Researcher: The target is an esterase from Sulfolobaceae: MMEEDFNNLLYKNEALFRFMGIKFTKVEKGYAEVTLDYKEELTRIGGMLHGAIIFASMDYAGSYAVKSLGVKDAFTIQFNILFMKQMKEQPFKFVARVIRHTRKYAYVEIEAYSKGELSAKGSGVWHIINDKE

The starting antibody Fv, with heavy (HC) and light (LC) chains each numbered sequentially, is: VH: EVQLVQSGRGLVRPGGSLRLSCAASGFTLGSYAMSWVRQGPGMGLEWVSTIFRRTGVAYYVDSVKGRFTISRDNSKDTLFLHMTSLRAEDTAVYYCAKMAVDPYPNRYADSWGQGTLVTVSS VL: DIVMTQSPSTLSASVGDRVTITCRASQSIYDELAWYQQKPGKAPKLLMYKASELHTGVPSRFSGSGSGTEFTLTISSLQTDDFATYYCQKTSGPPYTFGPGTKVEIK

Folding the sequences together gives this model.
């Protein structure tokens, strides 16, 4: 499964991924789902997920939604987030969809859910790095 | 020295209520996540609930949701488990436990109370 | 929900034996697993965390390995003090589910 490969690679090599406890639960061409367990260290005062943690989770989901297109690598160029509701209760789920892509760029939309409620929405552009050059 | 000293045994009828206490010494209770873990007669360990230090957020095993409430009084370094609507299957030894803090967010119990027997029978 | 299982449920062994206990998770929990020892009438005691990290004061004859869904606890040379029940626990986030336990008995 593509998600297992990404999970193992990132857990081994990226302290941020490991610290956050992120897990890809579904990865398909141009699509990724990420979950995050509640960890107190990821919250701000008040007990909700820190905005930076929401961004990092969305960024992981978006980046690997792009990588699931079969490209060598992808880098975030631009990202906007609308925080609509506090994310206090599990499950925390982040869903990324590549909306359009060219050979060089991908536009991605990401939704964040807390206890099944849409809590944040993001969009951004990734630069695509291809293997053939 | 870290110590967790629990309240004495409880005997209660089905449908009844009971509050367990766990007094901490040798550490500041409010600086740590704290858990309740239970063990039925001849049974294995079952995680019951955890309360987190900074947020006061609490989680429960499904079988006790709506019936049990974990809480604490940080001024007295005391952890509580309020149990209501008790059932025969809640009969167990209940342990309180201090959850470790380390640079990576792991939640394992590094100190345990002596246990409190709760018997729920007619 | 992640289900934790252990094998064997009971194990008979002699002093000096090498003992291996297995814990399985129904989904990957990376290395976020702890091991506990419990003797009759006593509270559990932490042995290991992060699957393979030995807790302070635990004898070096205890070791742990594994990641993902399968984990082992090994006692390299069983001592009389080691006859107990051993539990694994998922530590990645709530629920912090325990395995059903493995009882190690004198042969």
């Amino acid at each position: 499964m593509m998600e297992e490969d990404f999970n193992n690679l990132l857990y081994k090599n990226e302290a941020l991924f490991r610290f956050m406890g992120i897990k890809f639960t579904k990865v398909e061409k141009g699509y990724a789902e990420v979950t995050l367990d509640y960890k107190e260290e990821l919250t701000r005062i008040g007990g909700m997920l820190h905005g930076a943690i929401i961004f990092a989770s969305m960024d992981y989901a978006g980046s690997y939604a792009v990588k699931s297109l079969g490209v060598k690598d992808a880098f975030t160029i631009q990202f906007n987030i609308l925080f609509m509701k506090q994310m206090k209760e599990q499950p925390f789920k982040f869903v990324a969809r590549v909306i359009r892509h060219t050979r060089k760029y991908a536009y991605v939309e990401i939704e964040a859910y807390s206890k099944g409620e849409l809590s944040a929405k993001g969009s951004g552009v990734w630069h695509i790095i291809n293997d053939k050059e | 020295e870290v110590q967790l000293v629990q309240s004495g045994r409880g005997l209660v009828r089905p449908g009844g209520s009971l509050r367990l206490s766990c007094a901490a010494s040798g550490f500041t209770l409010g600086s740590y996540a704290m858990s309740w873990v239970r063990q039925g007669p001849g049974m294995g360990l079952e995680w019951v609930s955890t309360i987190f230090r900074r947020t006061g957020v609490a989680y429960y095993v499904d079988s006790v949701k709506g019936r049990f409430t974990i809480s604490r009084d940080n001024s007295k370094d005391t952890l509580f488990l309020h149990m209501t609507s008790l059932r025969a299957e809640d009969t167990a030894v209940y342990y309180c436990a201090k959850m470790a803090v380390d640079p990576y967010p792991n939640r394992y119990a590094d100190s345990w109370g002596q246990g409190t027997l709760v018997t729920v029978s007619s | 929900d992640i289900v934790m299982t252990q094998s064997p449920s009971t194990l008979s062994a002699s002093v000096g034996d090498r003992v291996t206990i297995t814990c399985r998770a129904s989904q990957s929990i990376y290395d976020e697993l702890a091991w506990y020892q419990q003797k009759p009438g006593k509270a559990p005691k932490l042995l290991m965390y992060k699957a393979s990290e030995l807790h302070t004061g635990v004898p070096s004859r205890f070791s742990g390995s594994g990641s993902g869904t399968e984990f082992t606890l090994t006692i390299s040379s069983l001592q009389t003090d080691d006859f107990a029940t051993y539990y694994c626990q998922k530590t990645s986030g709530p629920p912090y589910t325990f395995g059903p336990g493995t009882k190690v008995e004198i042969k």

Modeller: All structures and effects here are computed predictions, not measurements.

Researcher: What do HC Arg54Phe, HC Tyr104Arg and LC Tyr30Arg do?

Modeller: Predicted affinity falls sharply, and the starting design remains the current lead. HC Arg54 lay against target Glu40, HC Tyr104 against Phe19, and LC Tyr30 against Asn7 and Tyr11. The variant has no reliable pose, so its contacts are unknown.

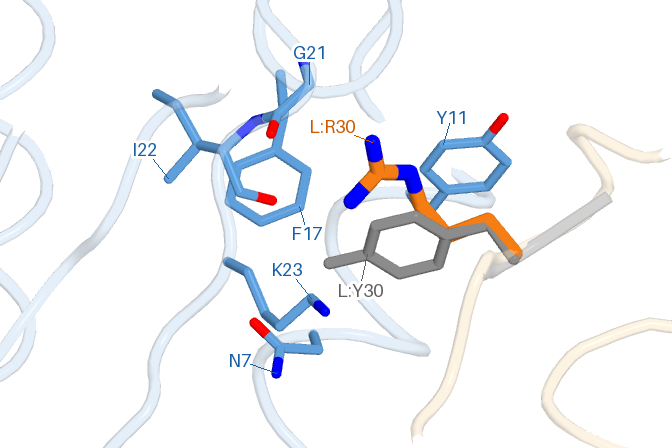
LC Tyr30Arg overlaid on the earlier pose near Asn7 and Tyr11, with the old side chain gray, the new orange and target residues blue. Only one of the repeated predictions is pictured each time, with dashes for its possible hydrogen bonds; the description keeps to bonds found in a majority of the models.

Researcher: And HC Arg107Tyr, HC Ala109Ser and LC Ser92Asn?

Modeller: They are predicted to stabilize the complex, making this the current lead. In the third heavy-chain loop, Tyr107 trades salt bridges to target Glu40 and Glu41 for packing and a hydrogen bond with Glu41. LC Asn92 keeps a backbone bond to target Lys39, and its longer amide reaches Asp37. HC Ser109 makes no lasting contact. The credit can't be divided.

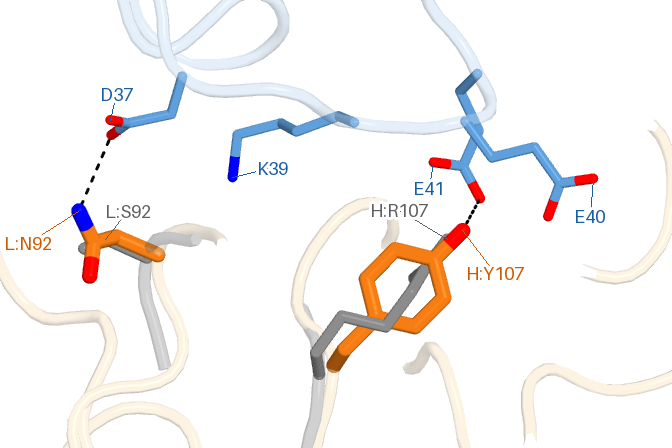
LC Ser92Asn and HC Arg107Tyr with target Asp37, Lys39, Glu40 and Glu41.

Researcher: What about HC Arg53Tyr, LC Ser28Ala and LC Tyr30Gln?

Modeller: That variant is predicted to bind much more weakly. HC Tyr53 and LC Ala28 preserve their backbone bonds to target Glu40 and Lys23. LC Gln30 still meets target Tyr11 but loses Asn7 and the bond to Ile22's backbone, so the missing ring may matter.

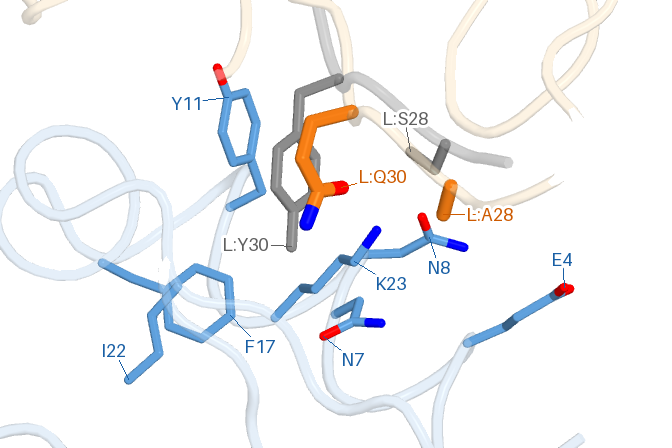
LC Tyr30Gln and Ser28Ala near target Asn7, Tyr11, Ile22 and Lys23.

Researcher: How do HC Phe52Thr, HC Tyr104Arg, LC Lys50Glu and LC Asn92Ala fare?

Modeller: They underperform badly in silico, with no dependable pose. The swaps remove HC rings that rested on target Tyr38, Glu40, Phe19 and Glu41, plus LC side chains that bonded to Tyr11 and Asp37. Any could be responsible.

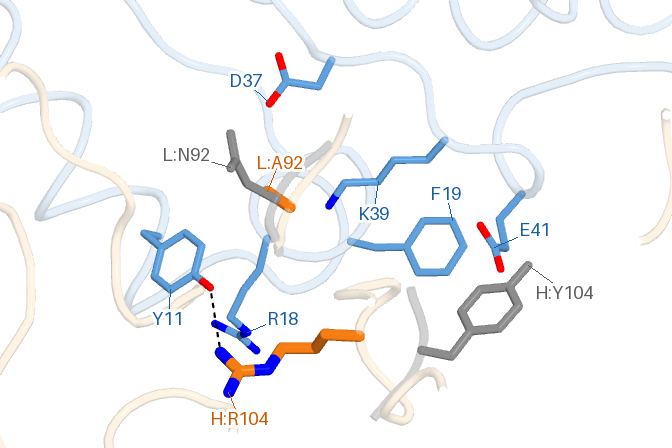
HC Tyr104Arg and LC Asn92Ala near target Phe19, Asp37 and Glu41.

Researcher: Next come HC Phe52Ser, HC Tyr59Leu, HC Pro105Leu and LC Pro94Lys.

Modeller: Predicted affinity is far lower. HC Leu105 adds contact with target Leu42, and HC Ser52 bonds to Glu40. However, target Tyr38 loses HC Phe52 and LC Pro94, while HC Leu59 only grazes it. Stripping the rings from around that tyrosine plausibly outweighs the gains.

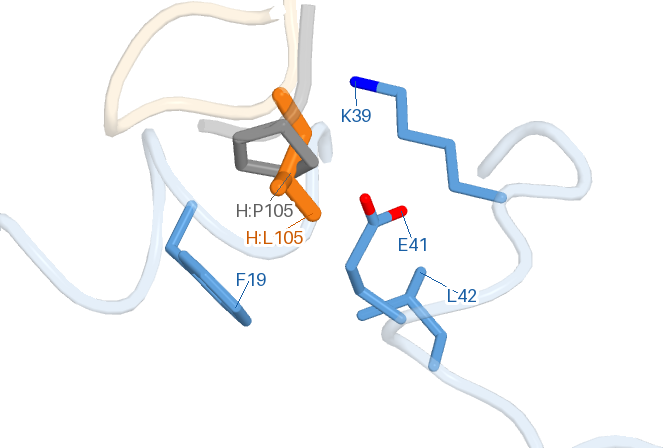
HC Pro105Leu with target Phe19, Lys39, Glu41 and Leu42.

Researcher: And HC Tyr59Phe, HC Tyr104Leu and LC Tyr30Gly?

Modeller: They are predicted to destabilize the complex severely. HC Phe59 covers target Tyr38 and Gln90 as tyrosine did. Suspicion falls more on HC Leu104, which loses target Phe19, and LC Gly30, which lacks a side chain and hardly reaches Tyr11.

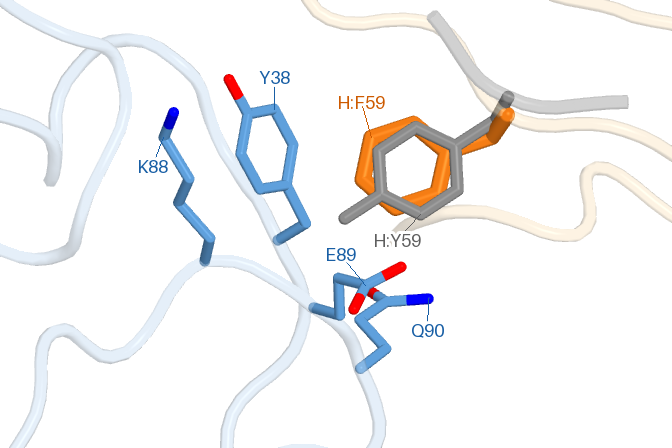
HC Tyr59Phe beside target Tyr38 and Gln90.

Researcher: What does HC Tyr107Met do alone?

Modeller: Predicted affinity falls. Tyrosine packed against target Glu41 and hydrogen-bonded to it, whereas methionine holds no stable contact. A flexible side chain without a hydroxyl seems a poorer partner for that carboxylate.

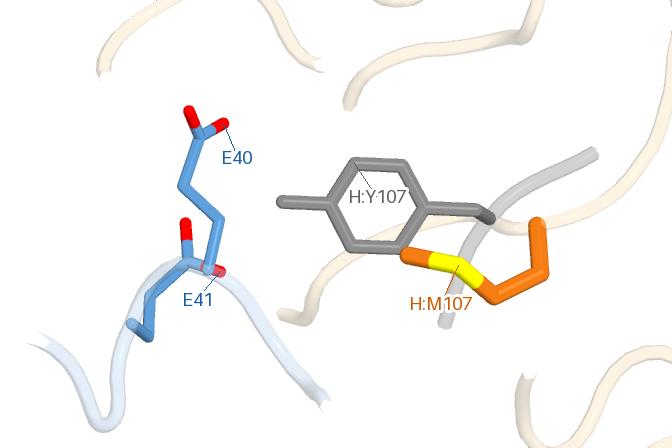
HC Tyr107Met near target Glu40 and Glu41.

Researcher: And HC Thr55Ser, in the second heavy-chain loop?

Modeller: Predicted affinity is essentially unchanged, and the current lead keeps threonine. Serine gives up the hydrogen bond to target Tyr38 and sits against Gly46 instead of Gly47. That bond appears dispensable.

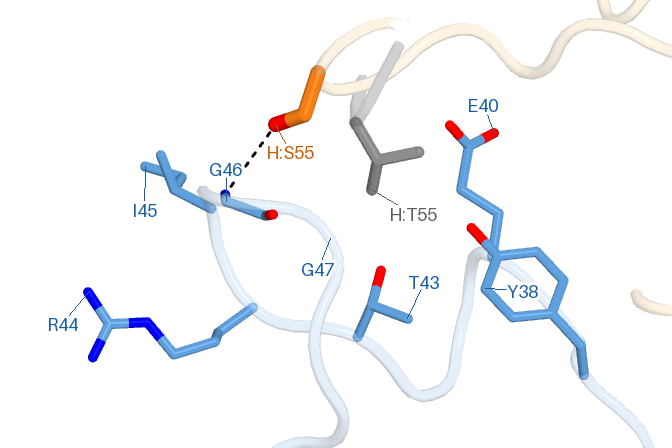
HC Thr55Ser near target Tyr38, Gly46 and Gly47.

Researcher: What about HC Phe52Pro, in the same loop?

Modeller: It is predicted to bind far more weakly, and no convincing pose emerges. Phenylalanine spanned target Tyr38 and Glu40. Proline offers much less surface and restricts the backbone, so lost packing, a distorted loop or both could explain it.

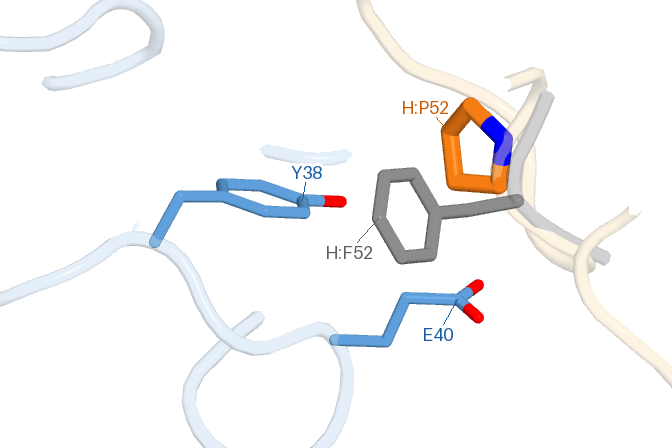
HC Phe52Pro beside target Tyr38 and Glu40.

Researcher: And LC Tyr30Glu, in the first light-chain loop?

Modeller: Predicted affinity drops steeply, leaving the pose uncertain. Tyrosine lay against target Asn7 and Tyr11 and bonded to Ile22's backbone. Glutamate probably can't replace that flat surface, and burying its charge would be costly.

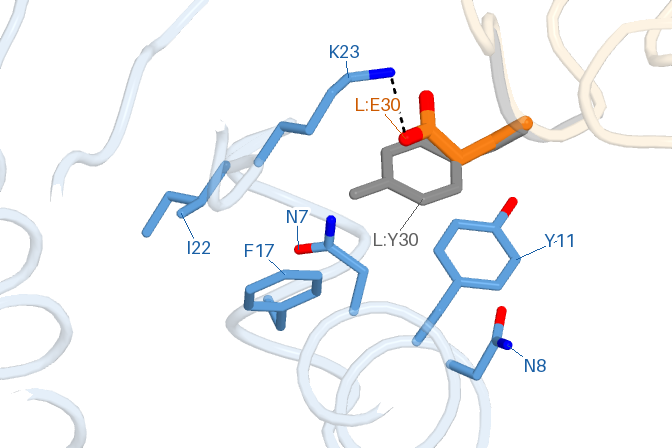
LC Tyr30Glu near target Asn7, Tyr11 and Ile22.

Researcher: What happens with HC Tyr104Gly, HC Pro105Gly and LC Tyr30Gly?

Modeller: The variant heavily underperforms in silico and can't be placed with confidence. Both HC residues covered target Phe19 and Glu41, and the LC tyrosine covered Tyr11. Glycines remove that surface and probably loosen the loops.

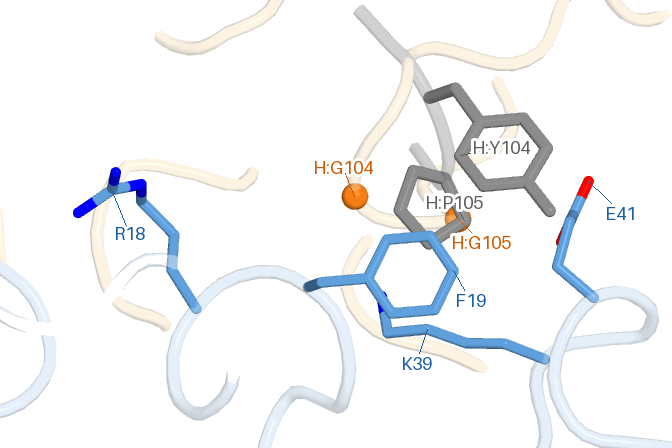
HC Tyr104Gly and Pro105Gly overlaid on the earlier pose near target Phe19, Lys39 and Glu41.

Researcher: And four HC swaps, Phe52Asn, Thr55Asn, Tyr104Gln and Pro105Tyr?

Modeller: Predicted affinity is much lower, again without a trustworthy pose. Polar amides replace the aromatic rings that met target Tyr38 and Phe19, which may be the trouble, though this round isolates nothing.

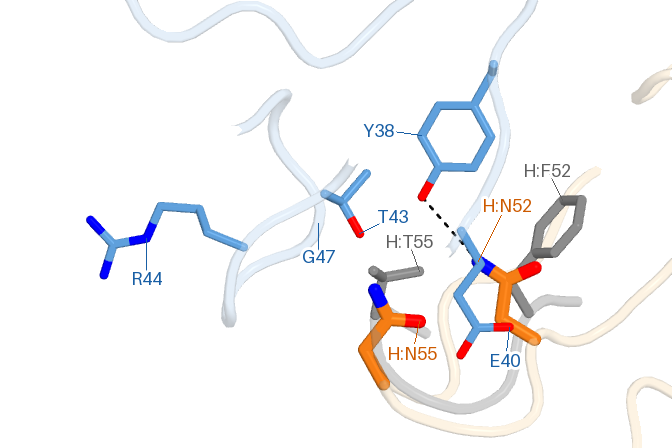
HC Thr55Asn and Phe52Asn near target Tyr38, Glu40 and Gly47.

Researcher: How does LC Ser28Gln fare?

Modeller: Predicted affinity rises, and it joins the current lead. Serine offered only a backbone bond to target Lys23. Glutamine keeps that, packs along Lys23 and hydrogen-bonds to Glu4, probably thanks to its longer reach. LC Tyr30 also regains a bond to target Asn7.

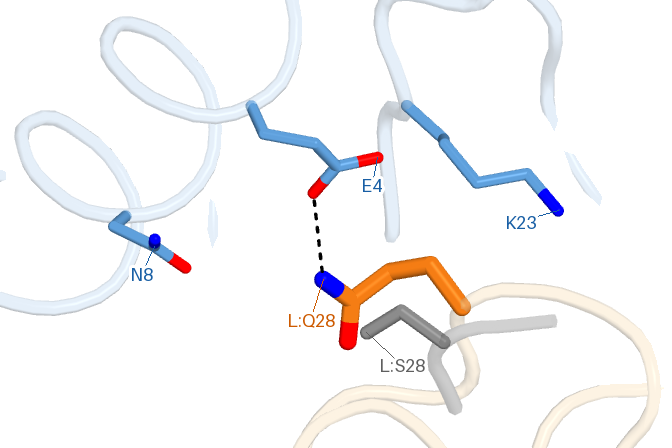
LC Ser28Gln near target Glu4 and Lys23.

Researcher: What about HC Pro105Gly, LC Glu32Gln and LC Asn92Tyr?

Modeller: This combination is predicted to bind more weakly. HC Gly105 loses target Phe19 and the backbone bond to Lys39. Neutral LC Gln32 exchanges a salt bridge with target Lys39 for a hydrogen bond to Tyr11. LC Tyr92 reaches target Gly21 but drops its bonds to Asp37 and Lys39. The weakened hold on Lys39 is a plausible cause.

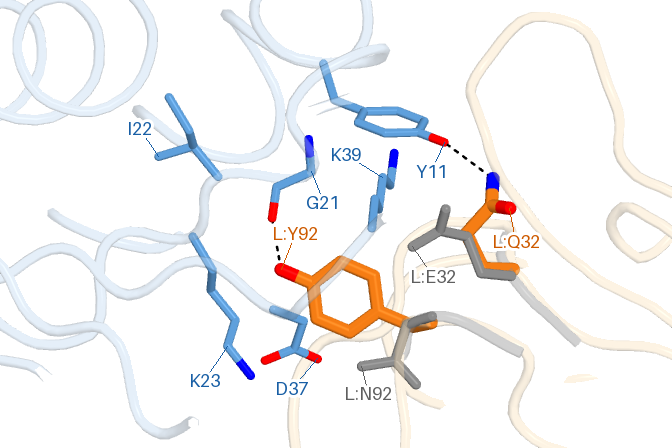
LC Asn92Tyr and Glu32Gln near target Tyr11, Gly21, Asp37 and Lys39.

Researcher: And HC Pro103Ile, HC Ser109Ile, LC Tyr30His and LC Asn92Gly?

Modeller: Together they outperform the current lead in silico and replace it. LC His30 loses the hydrogen bond to target Asn7 but retains tyrosine's other contacts and adds Phe17, Gly21 and Lys23, suggesting that a smaller ring fits well. LC Gly92 gives up target Asp37 while keeping the Lys39 backbone bond, and LC Glu32 gains a salt bridge to Lys23. HC Ile103 just brushes target Phe19, and HC Ile109 has no persistent contact. No single swap can claim the gain.

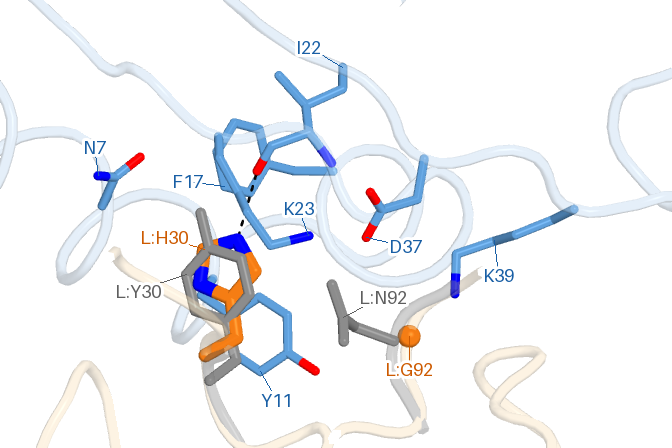
LC Tyr30His and Asn92Gly near target Tyr11, Phe17, Lys23, Asp37 and Lys39.

Researcher: What do HC Ile103Pro, LC Gln28Ser and LC Pro94Val do?

Modeller: They are predicted to destabilize the complex greatly. LC Ser28 loses the bond to target Glu4 and the packing against Asn7 and Lys23, consistent with glutamine's earlier benefit. LC Val94 keeps the backbone bond to target Gln90 but leaves Tyr38. HC position 103 only skims target Phe19 either way.

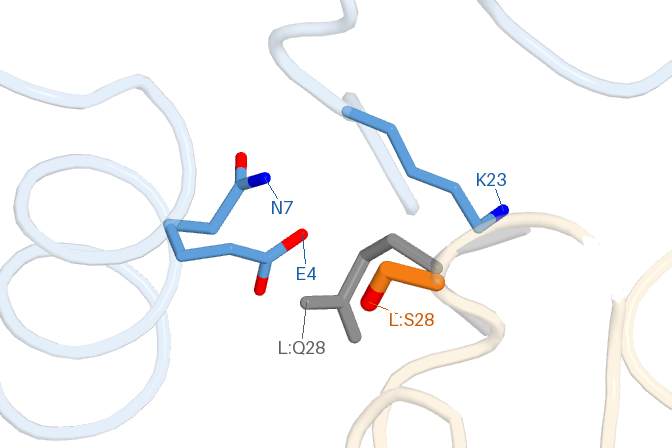
LC Gln28Ser near target Glu4, Asn7 and Lys23.

Researcher: And HC Arg53Asn, HC Thr55Lys and LC Gly92His?

Modeller: Predicted affinity plunges, and no credible pose remains. Asparagine can't reproduce HC Arg53's salt bridge to target Glu40. The bulkier lysine and histidine might also crowd the target near Gly47 and Lys39.

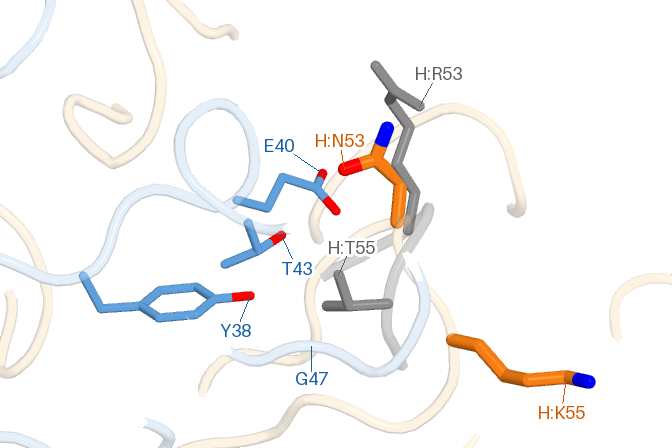
HC Thr55Lys and Arg53Asn overlaid on the earlier pose near target Tyr38, Glu40 and Gly47.

Researcher: Which design is best overall?

Modeller: The current lead, whose predicted affinity is far higher than at the start. It carries HC Pro103Ile, Arg107Tyr and Ala109Ile, with LC Ser28Gln, Tyr30His and Ser92Gly: VH: EVQLVQSGRGLVRPGGSLRLSCAASGFTLGSYAMSWVRQGPGMGLEWVSTIFRRTGVAYYVDSVKGRFTISRDNSKDTLFLHMTSLRAEDTAVYYCAKMAVDIYPNYYIDSWGQGTLVTVSS VL: DIVMTQSPSTLSASVGDRVTITCRASQQIHDELAWYQQKPGKAPKLLMYKASELHTGVPSRFSGSGSGTEFTLTISSLQTDDFATYYCQKTGGPPYTFGPGTKVEIK

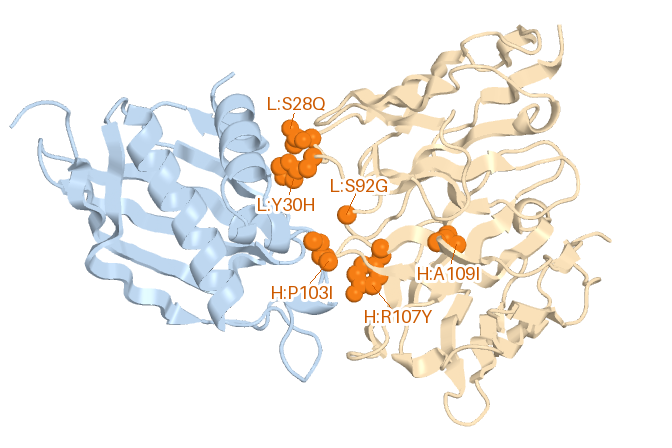
The final complex, target pale blue and binder pale orange, with side chains that differ from the start as orange spheres.

Researcher: So what does this target want from a binder?

Modeller: Around the target's Tyr38 to Glu41 stretch, the predictions favor rings: HC Phe52, HC Tyr59 and LC Pro94 against Tyr38, and HC Tyr107 hydrogen-bonding to Glu41. HC Arg53 and LC Glu32 supply opposite charges for target Glu40 and Lys39. HC Tyr104 and Pro105 cover the target's Arg18 and Phe19, though they were changed only in combinations.

Near target Glu4, Asn7 and Tyr11, the predictions favor a long polar glutamine at LC 28 and histidine or tyrosine at LC 30. Small side chains work at HC 55 and LC 92. The clearest things to avoid are proline at HC 52, glutamate at LC 30 and methionine at HC 107. More broadly, every variant that gave up the ring at HC 52, HC 104 or LC 30 is predicted to bind much more weakly.